# Reading a minibinder interface on a RatA family toxin

Target sequence: MTRFSRQVTLKYSPDQMYDLVNDVSAYASFIPLCSRSEVHEKSDNKLTATIAIAKGRVGFSFTTLNRMEKGQQIRMQLVSGPFKSLTGLWTFNPLESDGCLVSVEFDFEFANKLLAVAFSQIFIQVCESMIEAFKKQAKVRYDHL

Starting binder sequence: DNKFKGSGSSAERAEKLAEKAHKLAQRMLKYFFGDDDDEDDEEFEEEFEEELEELQREFEKAQ

This is the structural model for those sequences.
Amino acid sequence: MTRFSRQVTLKYSPDQMYDLVNDVSAYASFIPLCSRSEVHEKSDNKLTATIAIAKGRVGFSFTTLNRMEKGQQIRMQLVSGPFKSLTGLWTFNPLESDGCLVSVEFDFEFANKLLAVAFSQIFIQVCESMIEAFKKQAKVRYDHL
Amino acid sequence: DNKFKGSGSSAERAEKLAEKAHKLAQRMLKYFFGDDDDEDDEEFEEEFEEELEELQREFEKAQ
């Protein structure tokens, strides 16, 4: 079992950061190495999405069911993919000084040792790049005043 | 010859399989995070699926 955990503080509100992270269909336009991001179903509190992490023909994809509490959290669980298990949790907490503390935690295990060797470091690096991509995209989306 | 390979071949096969998996992982990292437009990237992209499938088959046989 591998855990990826990061926290970042930003000047945007919890609602703004929640909306950005929950806009899964847009991921392929700004997250490096996210080659596809397709939302299959979406309501106010649930969505199902498939994410591909790939460069050219090299990579993998996975599908999650996300359960959302608007402006507060997104819980992710595996539907399909090369994992034995995958869970994720995004939380969005207001700062006393305005802004948002965005926290993410992924817990995962690939389906076998070969897949773990091949994909674990790439998945972790994509997760780190994703954090930076969200920071940059927040500026693009919200800094227009 | 078979007797020698039999007594050491299980450990040797496992070590060689682990080495191949490690090399694939290193090629993966270089492909994803190395220099863009590397000529080796096109070759790896064409070979990746077959190399992974071959390693998976070898891994299953070693189980």

The target is a type II toxin-antitoxin system RatA family toxin from Methylicorpusculum, possibly a single domain of it. The site combines a largely nonpolar helical surface, from Leu114 to Val126, with Leu33 and a strand-and-loop segment from Ala54 to Gly59 that carries positively charged Lys55 and Arg57. The 63-residue binder presents two helices to it.

All structures and binding effects here come from computation, not measurement. Each candidate is built on the incumbent, the best design so far, and compared with it.

## 1. Positions 28 and 55

Phenylalanine in place of both Met28 and Leu55 sends predicted binding sharply downward. In the incumbent, Met28 nestles among the target's Val58, Phe119 and Ile122, while Leu55 rests on its Leu114. The candidate has no reliable placement on the target. Rigid rings may crowd either spot, and the starting design stays.

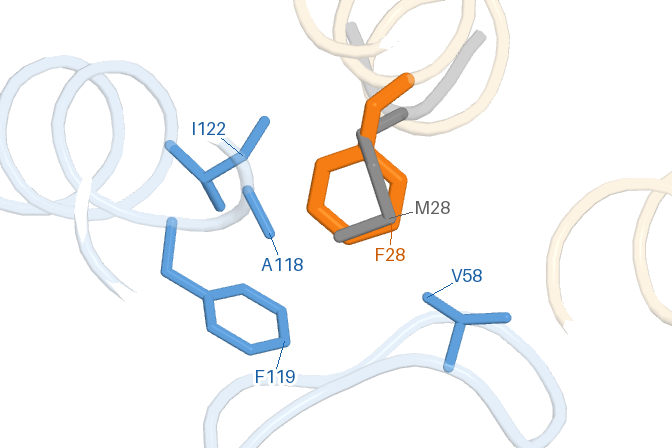
Phenylalanine replacing Met28 near target Val58, Ala118, Phe119 and Ile122, with the old side chain gray, the new one orange and target residues blue. Throughout, dashed lines are the polar contacts of just the one model drawn; the text follows the consensus of the predictions, so the two can differ.

## 2. Positions 24 and 31

Incorporating tyrosine in place of Leu24 and isoleucine in place of Tyr31 is expected to reduce affinity greatly. Leu24 has no consistent target contact, whereas Tyr31 lies against the target's Lys55 and Val58 and hydrogen-bonds to Lys55. The candidate's binding geometry is uncertain, but losing that ring is a plausible cost. Neither substitution is kept.

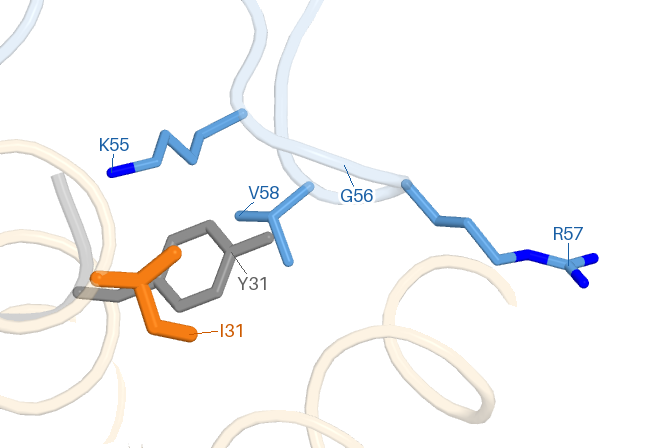
Isoleucine replacing Tyr31 beside target Lys55, Gly56, Arg57 and Val58.

## 3. Positions 31 and 44

Phenylalanine in place of Tyr31 and lysine in place of Phe44, applied together, yield a tighter predicted binder. Phe31 gives up the hydroxyl's hydrogen bond but keeps the backbone bond and packing with target Lys55. Lys44 leaves target Val58, which Phe44 touched. Elsewhere, binder Phe33 reaches target Val126, and binder Glu46 forms a salt bridge with target Arg57. These gains may outweigh the losses. This candidate becomes the incumbent.

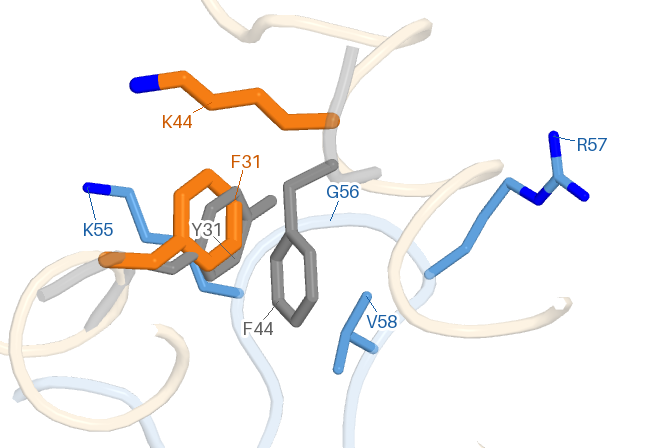
Phenylalanine replacing Tyr31 and lysine replacing Phe44, with target Lys55, Gly56, Arg57 and Val58.

## 4. Positions 29 and 59

With phenylalanine in place of Leu29 and tyrosine in place of Phe59, predicted binding moves upward. Phe29 retains leucine's contacts with target Gln121 and Ile122 and extends to Gln125. Tyr59 stays on target Leu114 and adds Lys113. Broader coverage probably helps, despite a lost salt bridge between binder Asp36 and target Lys55. Both substitutions carry forward.

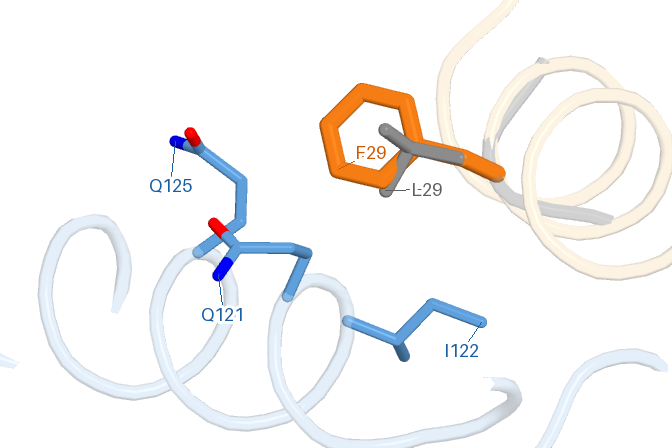
Phenylalanine replacing Leu29 beside target Gln121, Ile122 and Gln125.

## 5. Positions 29 and 48

Introducing arginine in place of Phe29 and tyrosine in place of Phe48 is predicted to reduce affinity. Arg29 touches target Gln121 and Ile122 but misses Gln125, suggesting that a flexible, charged chain covers this surface less well than a ring. Tyr48 still meets target Val58, though its hydroxyl could carry a cost. Binder Tyr59 picks up target Asn112, but the incumbent stands.

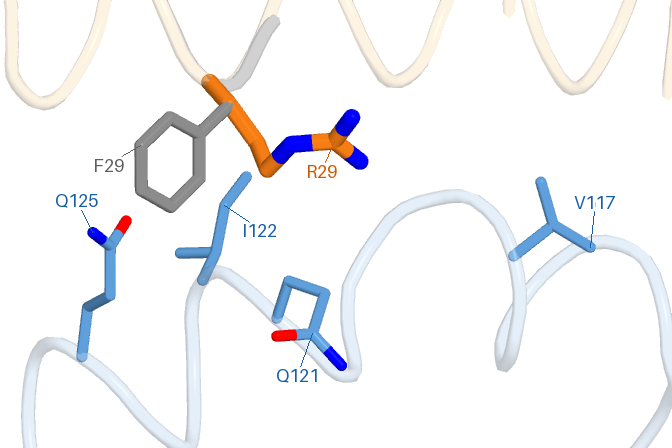
Arginine replacing Phe29 near target Val117, Gln121, Ile122 and Gln125.

## 6. Positions 31 and 45

Tyrosine in place of Phe31 and lysine in place of Glu45 yield a much looser predicted binder, with no dependable bound arrangement. Glu45 contacts target Gly56 and Val58 and engages Arg57 through both a salt bridge and a hydrogen bond to its backbone. Lysine would bring a like charge there. Since earlier designs accommodate Tyr31, the charge reversal is the likelier cause. Both are dropped.

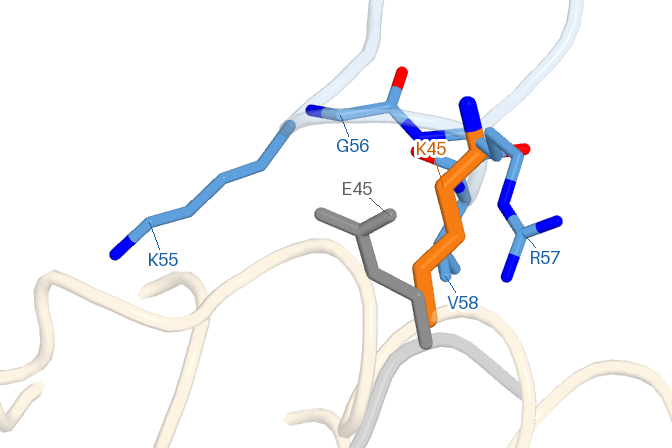
Lysine replacing Glu45, overlaid on the earlier design's pose, with target Lys55, Gly56, Arg57 and Val58.

## 7. Positions 28 and 42

For alanine in place of Met28 and valine in place of Glu42, the predicted direction is steeply downward. Met28 now fills space beside target Ala118, Phe119 and Ile122, while Glu42 only grazes target Arg57. The candidate cannot be placed with confidence, but alanine would probably leave a hollow in the nonpolar interface. The incumbent remains.

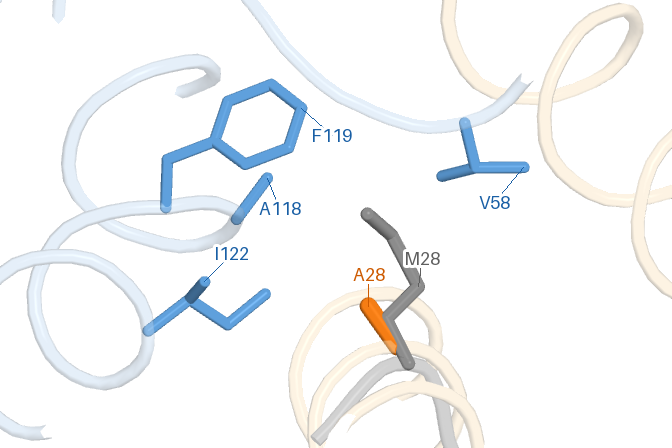
Alanine replacing Met28 near target Val58, Ala118, Phe119 and Ile122.

## 8. Positions 28, 35, 45 and 46

Incorporating leucine in place of Met28, lysine in place of Asp35, serine in place of Glu45 and lysine in place of Glu46 is expected to boost affinity. Leu28 keeps target Phe119 and Ile122 and trades Ala118 for Val58. Position 35 has no lasting contact either way. Positions 45 and 46 lose their salt bridges to target Arg57, but Ser45 preserves the hydrogen bond to its backbone and Lys46 lies against it.

Binder Glu42 also settles against Arg57, and binder Leu52 reaches target Phe119, while binder Tyr59 leaves target Lys113. Better packing may be responsible, though no single substitution can take the credit. All four enter the incumbent.

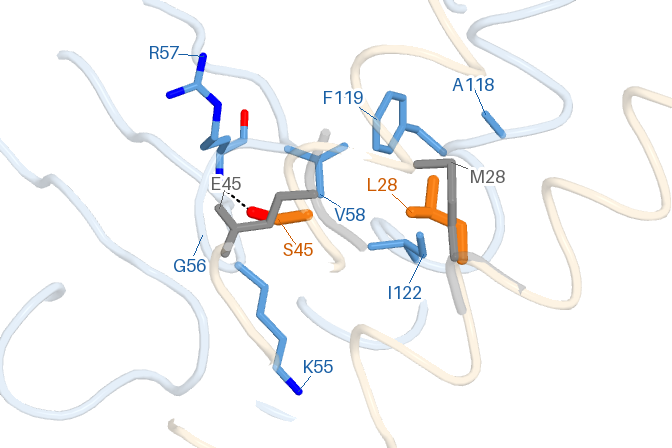
Serine replacing Glu45 and leucine replacing Met28, with target Lys55 through Val58, Ala118, Phe119 and Ile122.

## 9. Positions 25 and 49

Aspartate in place of Ala25 and alanine in place of Glu49 give a looser predicted binder. Asp25 keeps the contact with target Val117 but sets a charge against a nonpolar side chain. Ala49 touches target Arg57 without glutamate's salt bridge, and binder Lys46 now sits near that like charge. These costs seem to exceed the benefit of a new salt bridge from binder Asp41 to target Lys55. Neither substitution is retained.

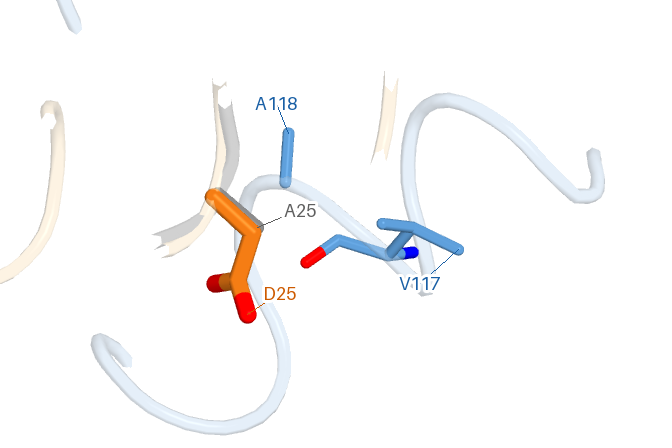
Aspartate replacing Ala25 beside target Val117 and Ala118.

## 10. Positions 33 and 55

Predicted binding goes down with isoleucine in place of both Phe33 and Leu55. The binder's Phe33 spans the target's Leu33, Ile122, Gln125 and Val126, whereas Ile33 reaches only Gln125. Ile55 still touches target Leu114, so lost reach at position 33 is the more visible explanation. Binder Phe31 and Phe48 also slip off target Val58. The incumbent holds.

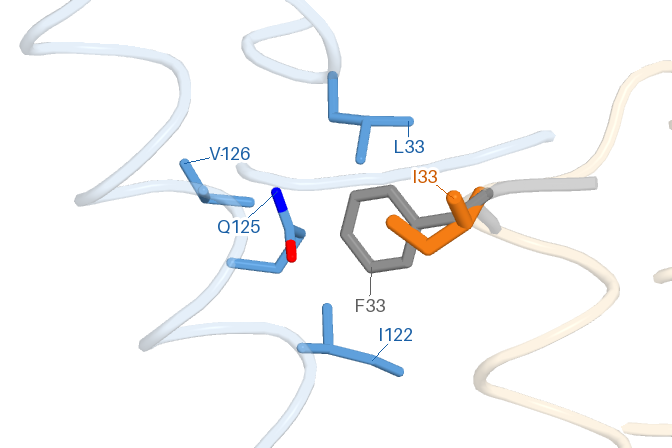
Isoleucine replacing binder Phe33 near target Leu33, Ile122, Gln125 and Val126.

## 11. Positions 29 and 31

Putting lysine in place of Phe29 and methionine in place of Phe31 is expected to cut affinity sharply. Lys29 merely brushes target Ile122, abandoning Gln121 and Gln125. Met31 still lies on target Lys55 and Val58 but loses the backbone hydrogen bond, and binder Phe48 leaves Val58. Flexible chains appear to be poor stand-ins for these rings, and both are set aside.

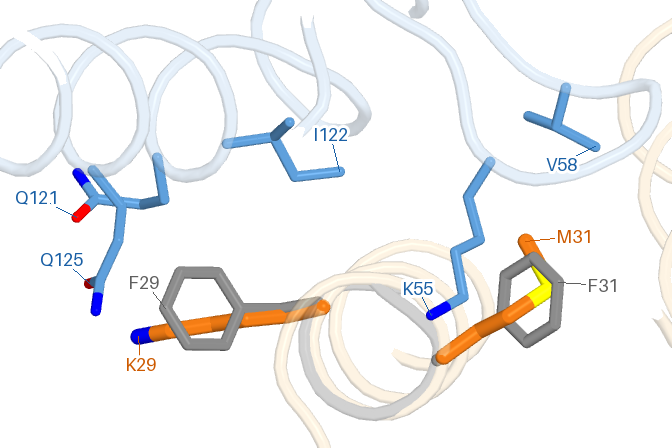
Methionine replacing Phe31 and lysine replacing Phe29, with target Lys55, Val58, Gln121, Ile122 and Gln125.

## 12. Positions 45 and 49

Tyrosine in place of Ser45 and phenylalanine in place of Glu49 produce a far looser binder in the prediction. Tyr45 still hydrogen-bonds to the backbone of target Arg57 but shifts from Gly56 to Val58. Phe49 loses the Arg57 salt bridge and finds no stable partner. Binder Glu42 and Lys46 also stop packing against Arg57, suggesting that the added bulk disturbs this polar cluster. The incumbent is unchanged.

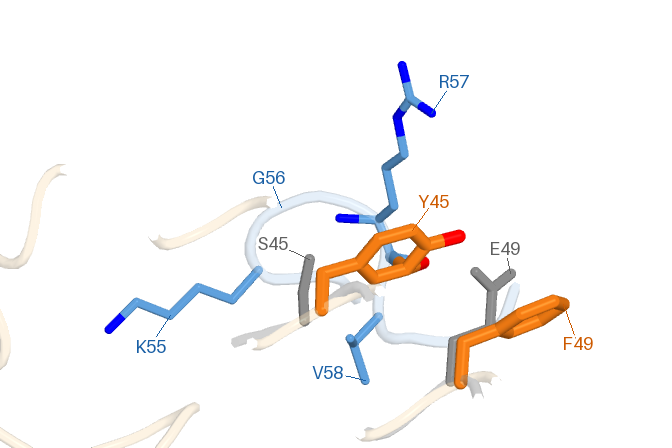
Tyrosine replacing Ser45 and phenylalanine replacing Glu49, with target Lys55, Gly56, Arg57 and Val58.

## 13. Positions 31 and 45

With methionine in place of Phe31 and glycine in place of Ser45, computed binding falls steeply. Met31 retains target Val58 but loses Lys55 altogether. Gly45 only skims target Arg57 and Val58, without serine's hydrogen bond, and glycine can also destabilize a helix. The grip on the target loop probably weakens at both points. Neither substitution carries forward.

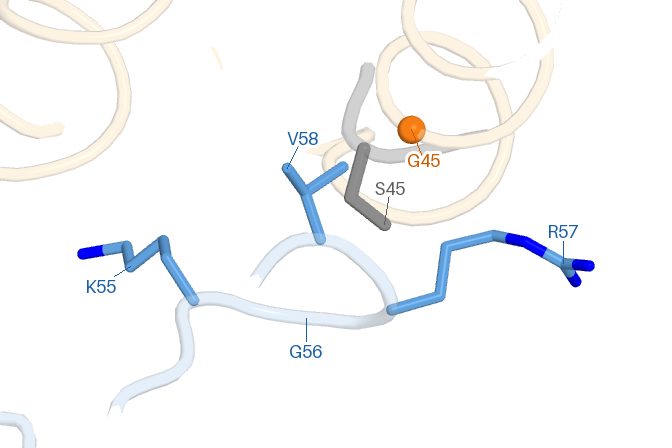
Glycine replacing Ser45 beside target Lys55, Gly56, Arg57 and Val58.

## 14. Positions 31 and 52

Incorporating glutamine in place of Phe31 and phenylalanine in place of Leu52 is predicted to reduce affinity substantially. Gln31 keeps the backbone hydrogen bond to target Lys55 but no longer packs against it or Val58, so that bond alone seems insufficient. Phe52 stays on target Leu114 but exchanges Phe119 for Leu115, perhaps fitting less snugly. The incumbent stays.

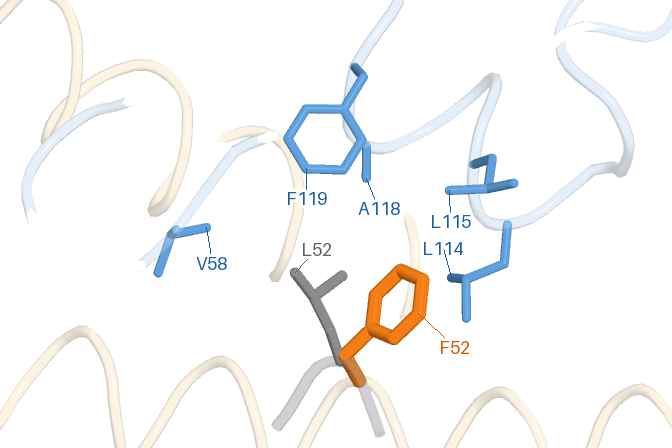
Phenylalanine replacing Leu52 near target Val58, Leu114, Leu115, Ala118 and Phe119.

## 15. Positions 31, 41, 45 and 52

Threonine in place of Phe31, glutamine in place of Ser45 and tryptophan in place of both Asp41 and Leu52 yield a much looser predicted binder. Asp41 hardly meets target Lys55, but the others hold the target's loop or its Leu114 and Phe119. Without a trustworthy structure for the candidate, the cause is unresolved. None is kept.

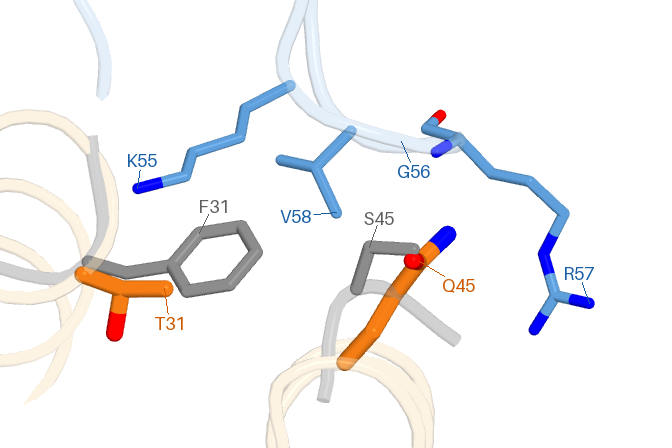
Glutamine replacing Ser45 and threonine replacing Phe31, with target Lys55, Gly56, Arg57 and Val58.

## 16. Positions 32 and 52

Tyrosine in place of Phe32 and glutamine in place of Leu52 drive predicted binding far downward. Tyr32 retains the contacts with target Leu33, Ala54, Lys55, Val58 and Ile122 and adds hydrogen bonds to the backbone of Val58 and Gly59. However, polar Gln52 touches target Phe119 without Leu114, and binder Phe31 and Phe48 lose Val58. The new bonds may not repay the lost packing and the cost of burying polar groups. Both substitutions are discarded.

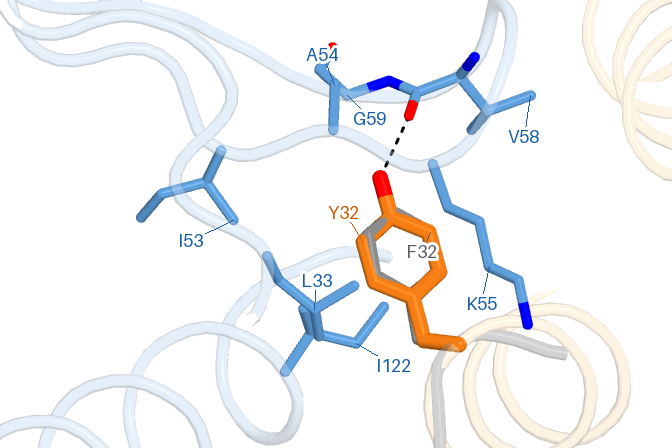
Tyrosine replacing Phe32 among target Leu33, Ile53, Ala54, Lys55, Val58, Gly59 and Ile122.

## What this target wants

The best design is candidate 8, which also carries the substitutions from candidates 3 and 4. Its interface is confidently modelled, and its predicted binding is far better than the starting design's.

Final binder sequence: DNKFKGSGSSAERAEKLAEKAHKLAQRLFKFFFGKDDDEDDEEKSKEFEEELEELQREYEKAQ

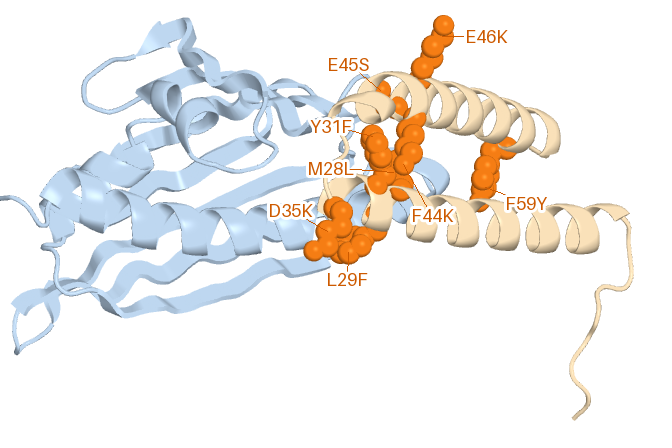
The final complex, with the target pale blue, the binder pale orange and side chains that differ from the start as orange spheres.

On the binder's first helix, the predictions favor phenylalanines at 29, 31, 32 and 33, covering the target's Leu33, Lys55, Val58 and the surface from Gln121 to Val126. They also favor a medium-sized hydrophobic residue such as leucine at 28, and alanine at 25 against target Val117.

On the second helix, the favored design sets Phe48 against target Val58 and gathers Leu52, Leu55, Gln56 and Tyr59 around target Leu114. It meets target Arg57 with a small hydrogen-bonding serine at 45 and glutamates at 42 and 49.

The predictions disfavor replacing the first helix's rings with smaller or flexible chains, putting charged or polar groups against nonpolar patches, using alanine at 28 or lysine or glycine at 45, and adding bulk at 28, 45 or 52. Because substitutions always come in groups here, each preference remains an inference.